Minibinder substitutions against a bacterial response regulator receiver

The target is a response regulator receiver from bacteria.

Target sequence: MSNLRVLLVDDEEEFVTTLSERLSLRGIETEVAYNGENALAKMNQRTPDIVILDVMMPGLSGLDVLRQIKETLPDIPVILLTGRGSTREGIDGMKQGAFDYLMKPVDIEDLIKKMNEAMKRR

Starting binder sequence: SEEGLSPEEKLALYEAKLKNYERRIKLAKKKIDKQKEKYKKDRSNKAYNRLTELKHAYKWLLEKRKTTKKKIAAQ

Computed backbone of the complex, before any changes:
């Protein structure tokens, strides 16, 4: 996986920071955003190759962020993260054009495989 | 992974994935048709390589659709 730039969006700071560090050890460039508004601002500053997006966040929801990404940057693949109790939001996100969906807790090897698939199949 | 989901939730998830793949298959066909016309006008290696990439993505989508239909049938 070469020069992939990933935006990780999740309000659980410890989770996203840990995931970012593990991806960085694999040579994957990551940025983190802890809410939807910050995610969209970061995308405006520097467009990522792929977005990893938690569907359940306070404030601007993951589905709202997904909708805005698909309206303005439809070629950017979005992989959704969901936990128990947010299956409906994951289903709705798939209908709105997300590339794929992963259940928490996230297996990093599964995530990397999904990201590789998304980049090759865009 | 899916072990915490009810049978109804699993089916709804697979059906949403199936619809997602079917929409993307239709878009992939349009992309291939457009790139074929571009390649007819520009016989460059770049245009050929792009057409090949699109055909591989299309085949991948067909396989994902097939696998997803099998998961639905197994429910």
């Amino acid at each position: 996986m070469s020069n992939l730039r990933v935006l990780l969006v999740d309000d659980e700071e410890e989770f996203v920071t840990t995931l970012s560090e593990r991806l960085s050890l694999r040579g994957i460039e990551t940025e983190v955003a802890y809410n939807g508004e910050n995610a969209l601002a970061k995308m405006n500053q520097r467009t990522p190759d792929i977005v990893i997006l938690d569907v359940m966040m306070p404030g601007l929801s993951g589905l709202d962020v997904l909708r805005q990404i698909k309206e303005t940057l439809p070629d950017i693949p979005v992989i959704l993260l969901t936990g128990r109790g947010s299956t409906r939001e994951g289903i709705d996100g798939m209908k709105q054009g997300a590339f794929d969906y992963l259940m928490k807790p996230v297996d990093i090897e599964d995530l990397i495989k999904k990201m590789n698939e998304a980049m090759k199949r865009r | 992974s899916e072990e915490g989901l009810s049978p109804e939730e699993k089916l709804a998830l697979y059906e949403a994935k199936l619809k997602n793949y079917e929409r993307r298959i239709k878009l992939a066909k349009k992309k291939i048709d457009k790139q074929k016309e571009k390649y007819k006008k520009d016989r460059s290696n770049k245009a050929y390589n792009r057409l090949t990439e699109l055909k591989h993505a299309y085949k991948w989508l067909l396989e994902k659709r097939k696998t997803t239909k099998k998961k639905i049938a197994a429910q």

All structures and binding outcomes here are computed from models of the complex, not measured.

1. Binder L13, in the first helix, rests against target Y101. Imagine a design that differs from the starting binder only by L13K. How would its affinity compare? Prediction: Far lower affinity. The model finds no reliable placement for the binder, plausibly because a long, charged side chain is poorly accommodated where leucine meets the aromatic ring. The starting binder remains the current lead.

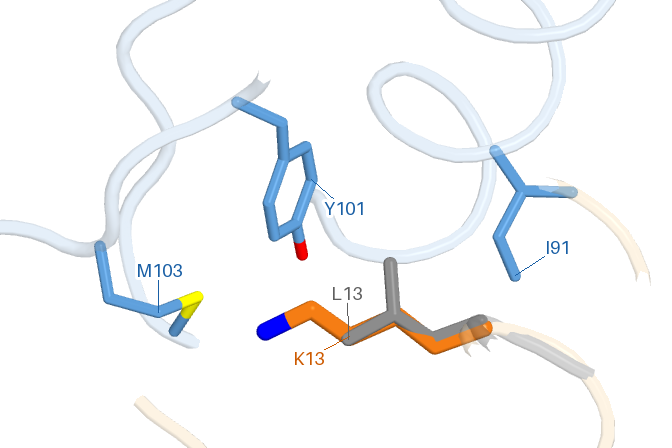
L13K laid onto the earlier pose near target I91, Y101 and M103, with the old side chain gray, the new one orange and target residues blue. Each close-up shows one of several predicted models, with close polar atoms joined by dashes; the text goes by what most predictions agree on, which may be fewer bonds.

2. Binder R23, in the first helix, only grazes target G97. Should R23Q be considered a downgrade from the current lead? Prediction: No, an upgrade in modelled binding. Q23 makes only marginal contact with target K95, so the contacts do not explain the gain, though removing a positive charge near that lysine may help. R23Q is carried forward.

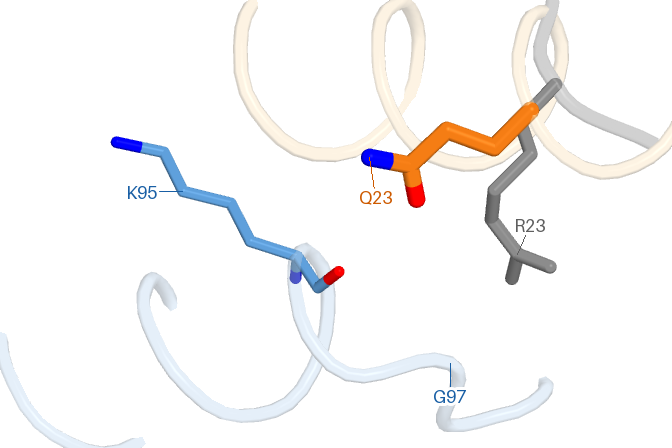
R23Q beside target K95 and G97.

3. Neither binder S6, in the opening loop, nor K19, in the first helix, has a consistent target contact. What happens to binding with S6P and K19I? Prediction: It is expected to improve greatly. I19 now lies against target K95, probably using the hydrocarbon part of the lysine side chain. P6 stays off the target but may steady the start of the helix. Their contributions cannot be separated, and both join the current lead.

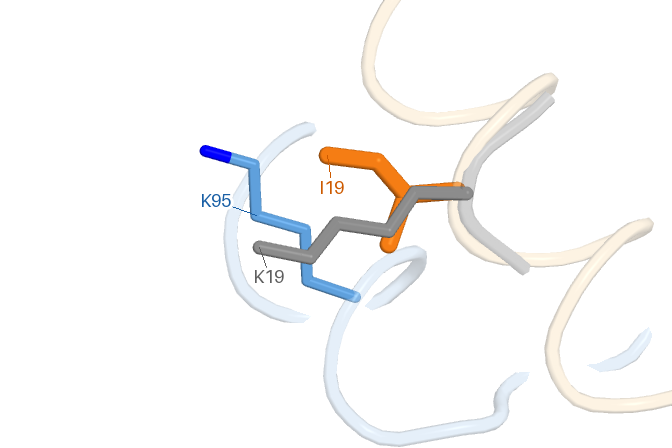
K19I beside target K95.

4. In the binder's first helix, L13 contacts target T87, I91 and Y101, while D33 has no regular partner. Binder H56, in the second helix, brushes target R121. Would skipping a design with L13S, D33K and H56G mean missing a better binder? Prediction: Yes, it is computed to bind better. S13 keeps contact with target I91 and hydrogen-bonds to Y101, suggesting that a small hydroxyl group suits this spot. Binder K33 and G56 make no new contacts. Elsewhere, binder L5 moves from target M103 to T87, binder K17 gains target M94, and binder W60 gains target E117, while binder E2 loses its hold on Y101. No single substitution can take the credit, and all three are carried forward.

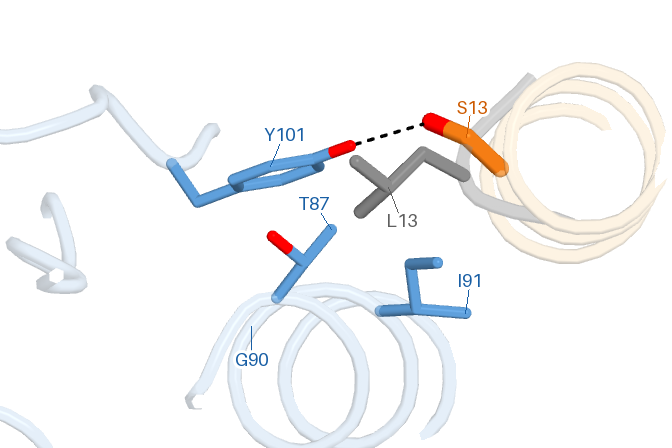
L13S among target T87, G90, I91 and Y101.

5. In the first helix, binder E9 sits against target T87, while binder K17 contacts target M94 and forms a salt bridge with D100. Suppose a design differs from the current lead only by E9R and K17E. How would its affinity compare? Prediction: Much lower, with no dependable model of the complex. Placing an acid opposite target D100 probably turns attraction into repulsion, but the charge reversal at binder position 9 may also matter. Neither substitution is kept.

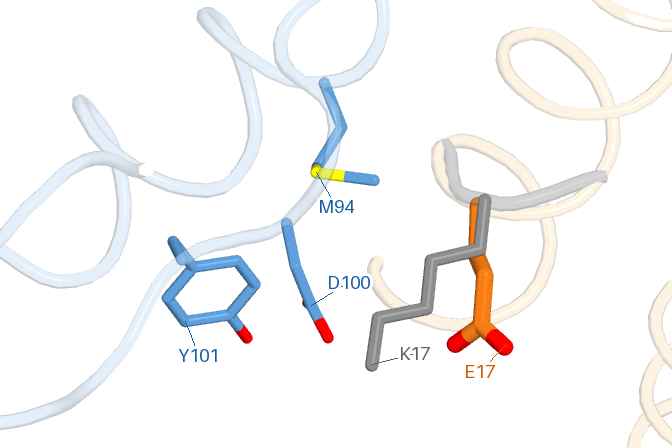
K17E laid onto the earlier pose near target M94, D100 and Y101.

6. Binder E2, in the opening loop, lightly touches target Y101. Does E2F count as a downgrade from the current lead? Prediction: Yes, a large downgrade in expected binding. F2 settles against Y101, but binder A12 and S13 lose target I91, and binder K17 loses target M94. The new aromatic contact may come at the cost of seating the first helix properly. E2 stays.

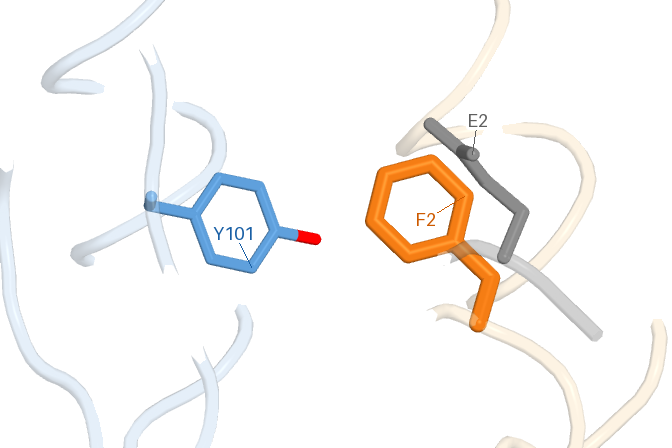
E2F beside target Y101.

7. Binder E9, early in the first helix, leans on target T87. What happens to binding if we go with E9D? Prediction: Modelled binding is roughly unchanged. The shorter D9 gives up T87 and only skims target I91. That packing therefore seems dispensable, at least when the negative charge is preserved. The current lead keeps E9.

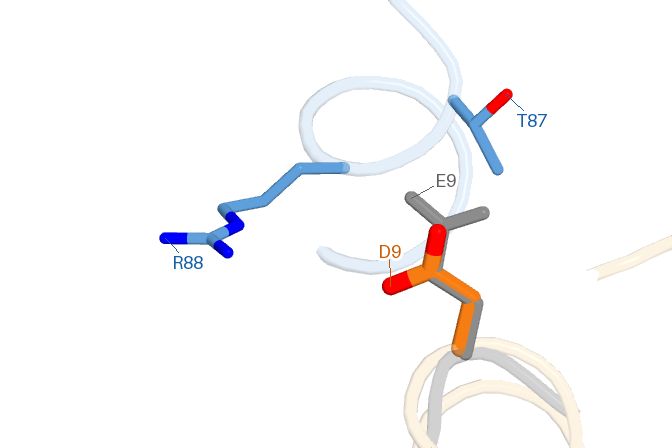
E9D near target T87 and R88.

8. In the first helix, binder A12 and S13 contact target I91, and S13 also hydrogen-bonds to target Y101. Binder N20 rests on target M94 and hydrogen-bonds to the backbone of M94 and A98. Would dropping a design with A12K, S13L and N20E mean missing a better binder? Prediction: No, computed binding declines sharply, and no credible bound arrangement emerges. Glutamate lacks the hydrogen-bond donor of asparagine's amide, and lysine may crowd target I91, but the cause is not isolated. None of the three is kept.

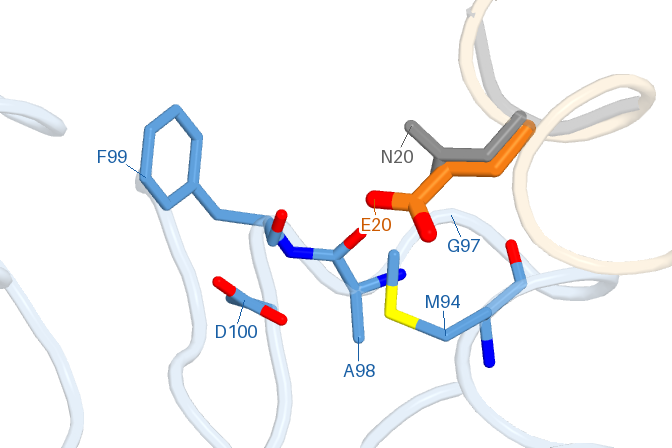
N20E laid onto the earlier pose near target M94, G97, A98, F99 and D100.

9. Binder L5, in the opening loop, contacts target T87. In the first helix, binder E8 has no steady partner, while N20 bonds to the target backbone at M94 and A98. Imagine the current lead with L5V, E8W and N20D. How would its affinity compare? Prediction: Far lower, and the binder cannot be placed with confidence. Aspartate is about the size of asparagine but cannot donate the same hydrogen bonds, which is a plausible cause, although the other two substitutions may contribute. The current lead stands.

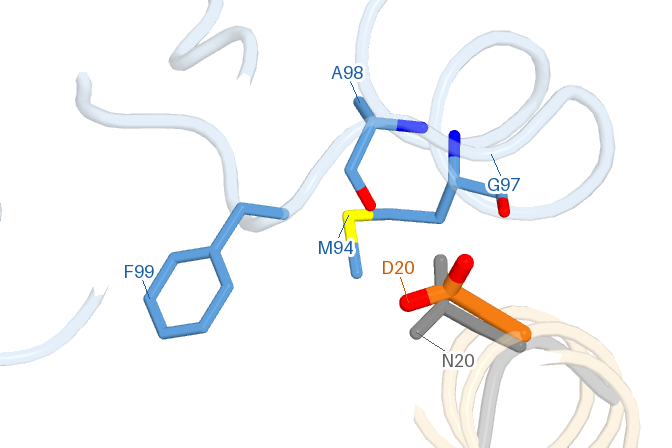
N20D laid onto the earlier pose near target M94, G97, A98 and F99.

10. Binder A16, in the first helix, nestles against I91 and K95 on a target helix. Should A16Y be considered a downgrade? Prediction: Yes, a downgrade in modelled affinity. Y16 keeps both partners and adds target D92, and binder K17 gains target Y101, but binder A12 loses target I91. The bulky ring may wedge the two helices apart even as it makes a new contact. A16 is retained.

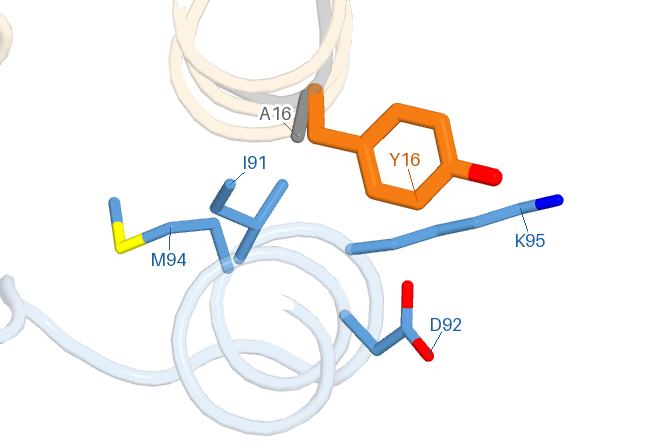
A16Y among target I91, D92, M94 and K95.

11. Binder W60, in the second helix, lies against target F99, E117 and R121. What does W60R do to binding? Prediction: Binding is expected to get much weaker. R60 holds no lasting target contact, and the binder shifts position. The broad indole ring probably supplies packing that arginine cannot replace, and a positive charge may be unwelcome beside target R121. W60 stays.

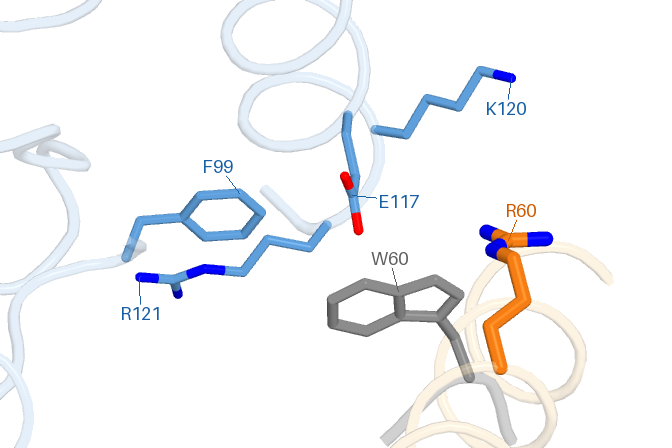
W60R near target F99, E117, K120 and R121.

12. In the first helix, binder S13 touches target I91 and hydrogen-bonds to Y101, while binder A16 meets target I91 and K95. Would leaving out a design with S13L and A16M mean overlooking a better binder? Prediction: No, expected binding falls steeply, and the model yields no trustworthy complex. Earlier designs dock with L13, so crowding by methionine at position 16 is a reasonable suspect, alone or together with the leucine. Neither is adopted.

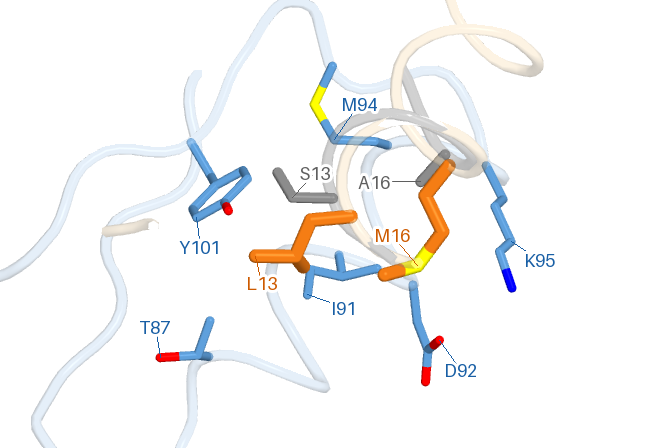
A16M and S13L laid onto the earlier pose near target T87, I91, D92, M94, K95 and Y101.

13. Binder A16 contacts target I91 and K95, while binder R50, in the second helix, just reaches target R122. Picture the current lead with A16Y and R50Y. How would its affinity compare? Prediction: Far lower. Y16 again adds target D92 as binder A12 loses target I91, and binder Y50 has no stable partner. The drop exceeds that for A16Y alone, suggesting a further cost from R50Y that the contacts do little to explain. The current lead is unchanged.

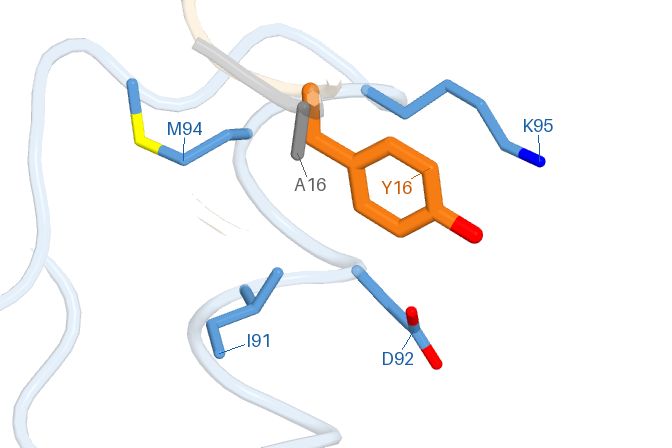
A16Y beside target I91, D92, M94 and K95.

14. In the current lead, binder S13 contacts target I91 and hydrogen-bonds to Y101, and binder Q23 hydrogen-bonds to the backbone of target K95. Is restoring the starting residues with S13L and Q23R a downgrade? Prediction: Yes, computed binding is weaker. R23 keeps the backbone bond, while L13 contacts target T87, I91 and Y101 without serine's hydrogen bond. Binder E2 and K17 gain contact with target Y101, E2 also through a hydrogen bond, but binder L5 loses target T87 and K17 loses target M94. Both reversions may contribute, since glutamine also outperforms arginine in design 2. Neither is kept.

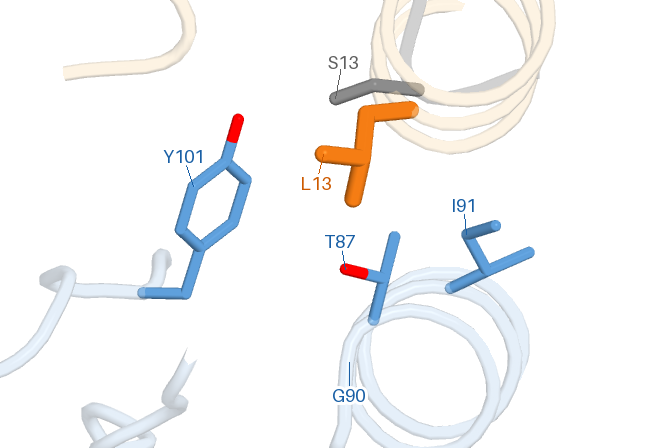
S13L among target T87, G90, I91 and Y101.

15. Binder N20 rests on target M94 and bonds to the backbone of M94 and A98, while binder G56, in the second helix, scarcely meets target R121. What happens to binding with N20I and G56Y? Prediction: It weakens greatly in the model, and the binder moves. I20 contacts target M94 and K95 without the hydrogen bonds, and Y56 finds no steady partner. Binder L5 gains target M103, binder K17 gains target Y101, and binder R24 bonds to the M94 backbone, but binder E9, A12 and S13 lose their packing against target T87 or I91. Losing the amide may unseat the helix, though added bulk at position 56 could also contribute. The current lead stands.

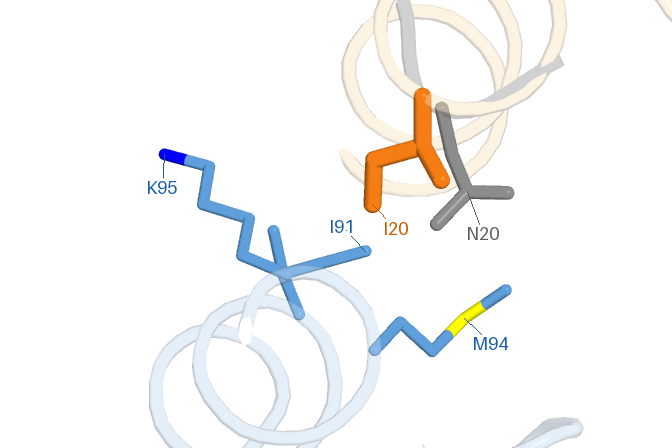
N20I near target I91, M94 and K95, with the old binder laid onto the new pose.

16. Binder L5 rests on target T87, and binder Q23 bonds to the backbone of target K95. Would passing over a design with L5K and Q23V mean missing a better binder? Prediction: No, expected binding is far weaker. K5 hydrogen-bonds to target Y101 instead, V23 has no consistent contact, and binder A12 loses target I91. Valine's side chain cannot hydrogen-bond and is less suited to a helix, while lysine may redirect the loop, so either could be responsible. Neither is carried forward.

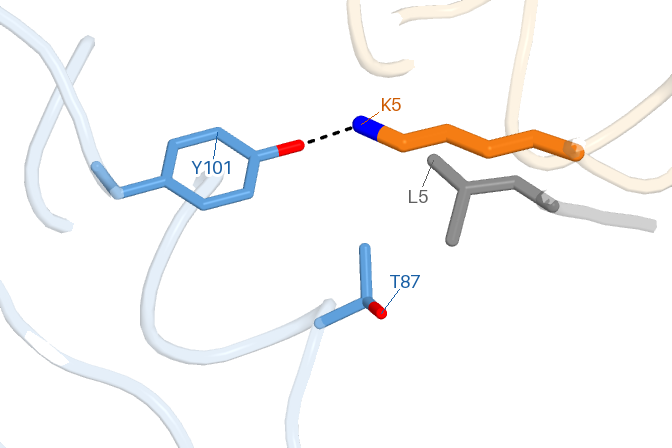
L5K near target T87 and Y101.

17. Binder S13 touches target I91 and hydrogen-bonds to Y101, while binder K36, farther along the first helix, has no regular target contact. Imagine the current lead with S13L and K36E. How would its affinity compare? Prediction: Lower. L13 contacts target I91 and Y101 without the hydrogen bond. Binder E2 and K17 again engage Y101, while binder L5, K17 and W60 lose target T87, M94 and E117, respectively. The resemblance to design 14 suggests that leucine seats the helix less favorably, although an effect of K36E cannot be excluded. Neither substitution is kept.

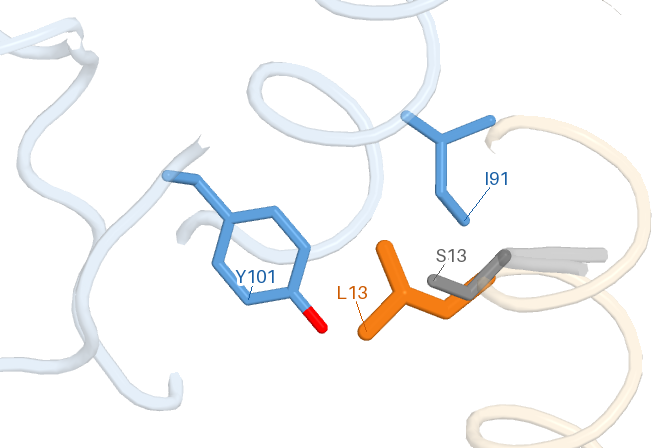
S13L beside target I91 and Y101.

The best design overall is design 4, which carries S6P, L13S, K19I, R23Q, D33K and H56G. Its interface is modelled with confidence, and it is predicted to bind far better than the starting binder.

Final binder sequence: SEEGLPPEEKLASYEAKLINYEQRIKLAKKKIKKQKEKYKKDRSNKAYNRLTELKGAYKWLLEKRKTTKKKIAAQ

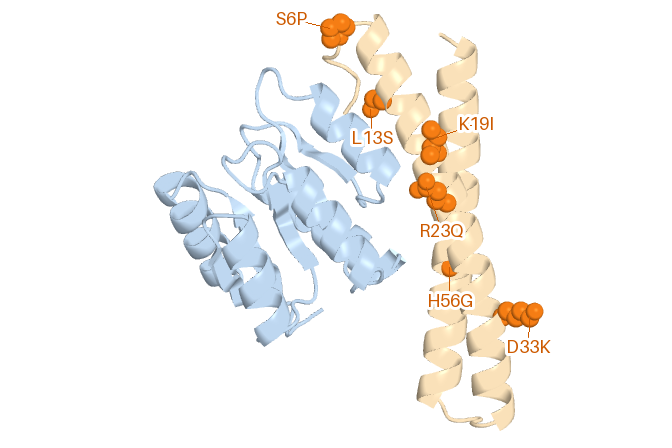
The final complex, with the target pale blue, the binder pale orange and side chains that differ from the start shown as orange spheres.

The predictions favor a binder whose first helix lies close against target I91, M94 and K95. Small side chains appear to suit this face: alanine at binder positions 12 and 16, and serine at 13, where it can hydrogen-bond to target Y101. The favored design also has a hydrophobic I19 against target K95 and neutral amides that reach the target backbone, N20 at M94 and A98, and Q23 at K95. Of these, only positions 16 and 23 have their preferred residue supported by a single substitution.

In the second helix, the models favor a large aromatic residue, W60, over target F99, E117 and R121, flanked by binder R24 on F99 and binder A57 on R121. Positive charges at binder K17 and K31 pair with target D100 and D75, respectively. Binder L5 and E9 cover target T87, though aspartate serves about as well at position 9.

The predictions argue against phenylalanine at binder position 2, lysine at 13, bulk at 16 and arginine at 60. On the less direct evidence of combined substitutions, they also disfavor an acid at 17 and replacing N20 with an acidic or hydrophobic residue. A new contact seems to be worth little when it disturbs the close fit of the first helix against target I91.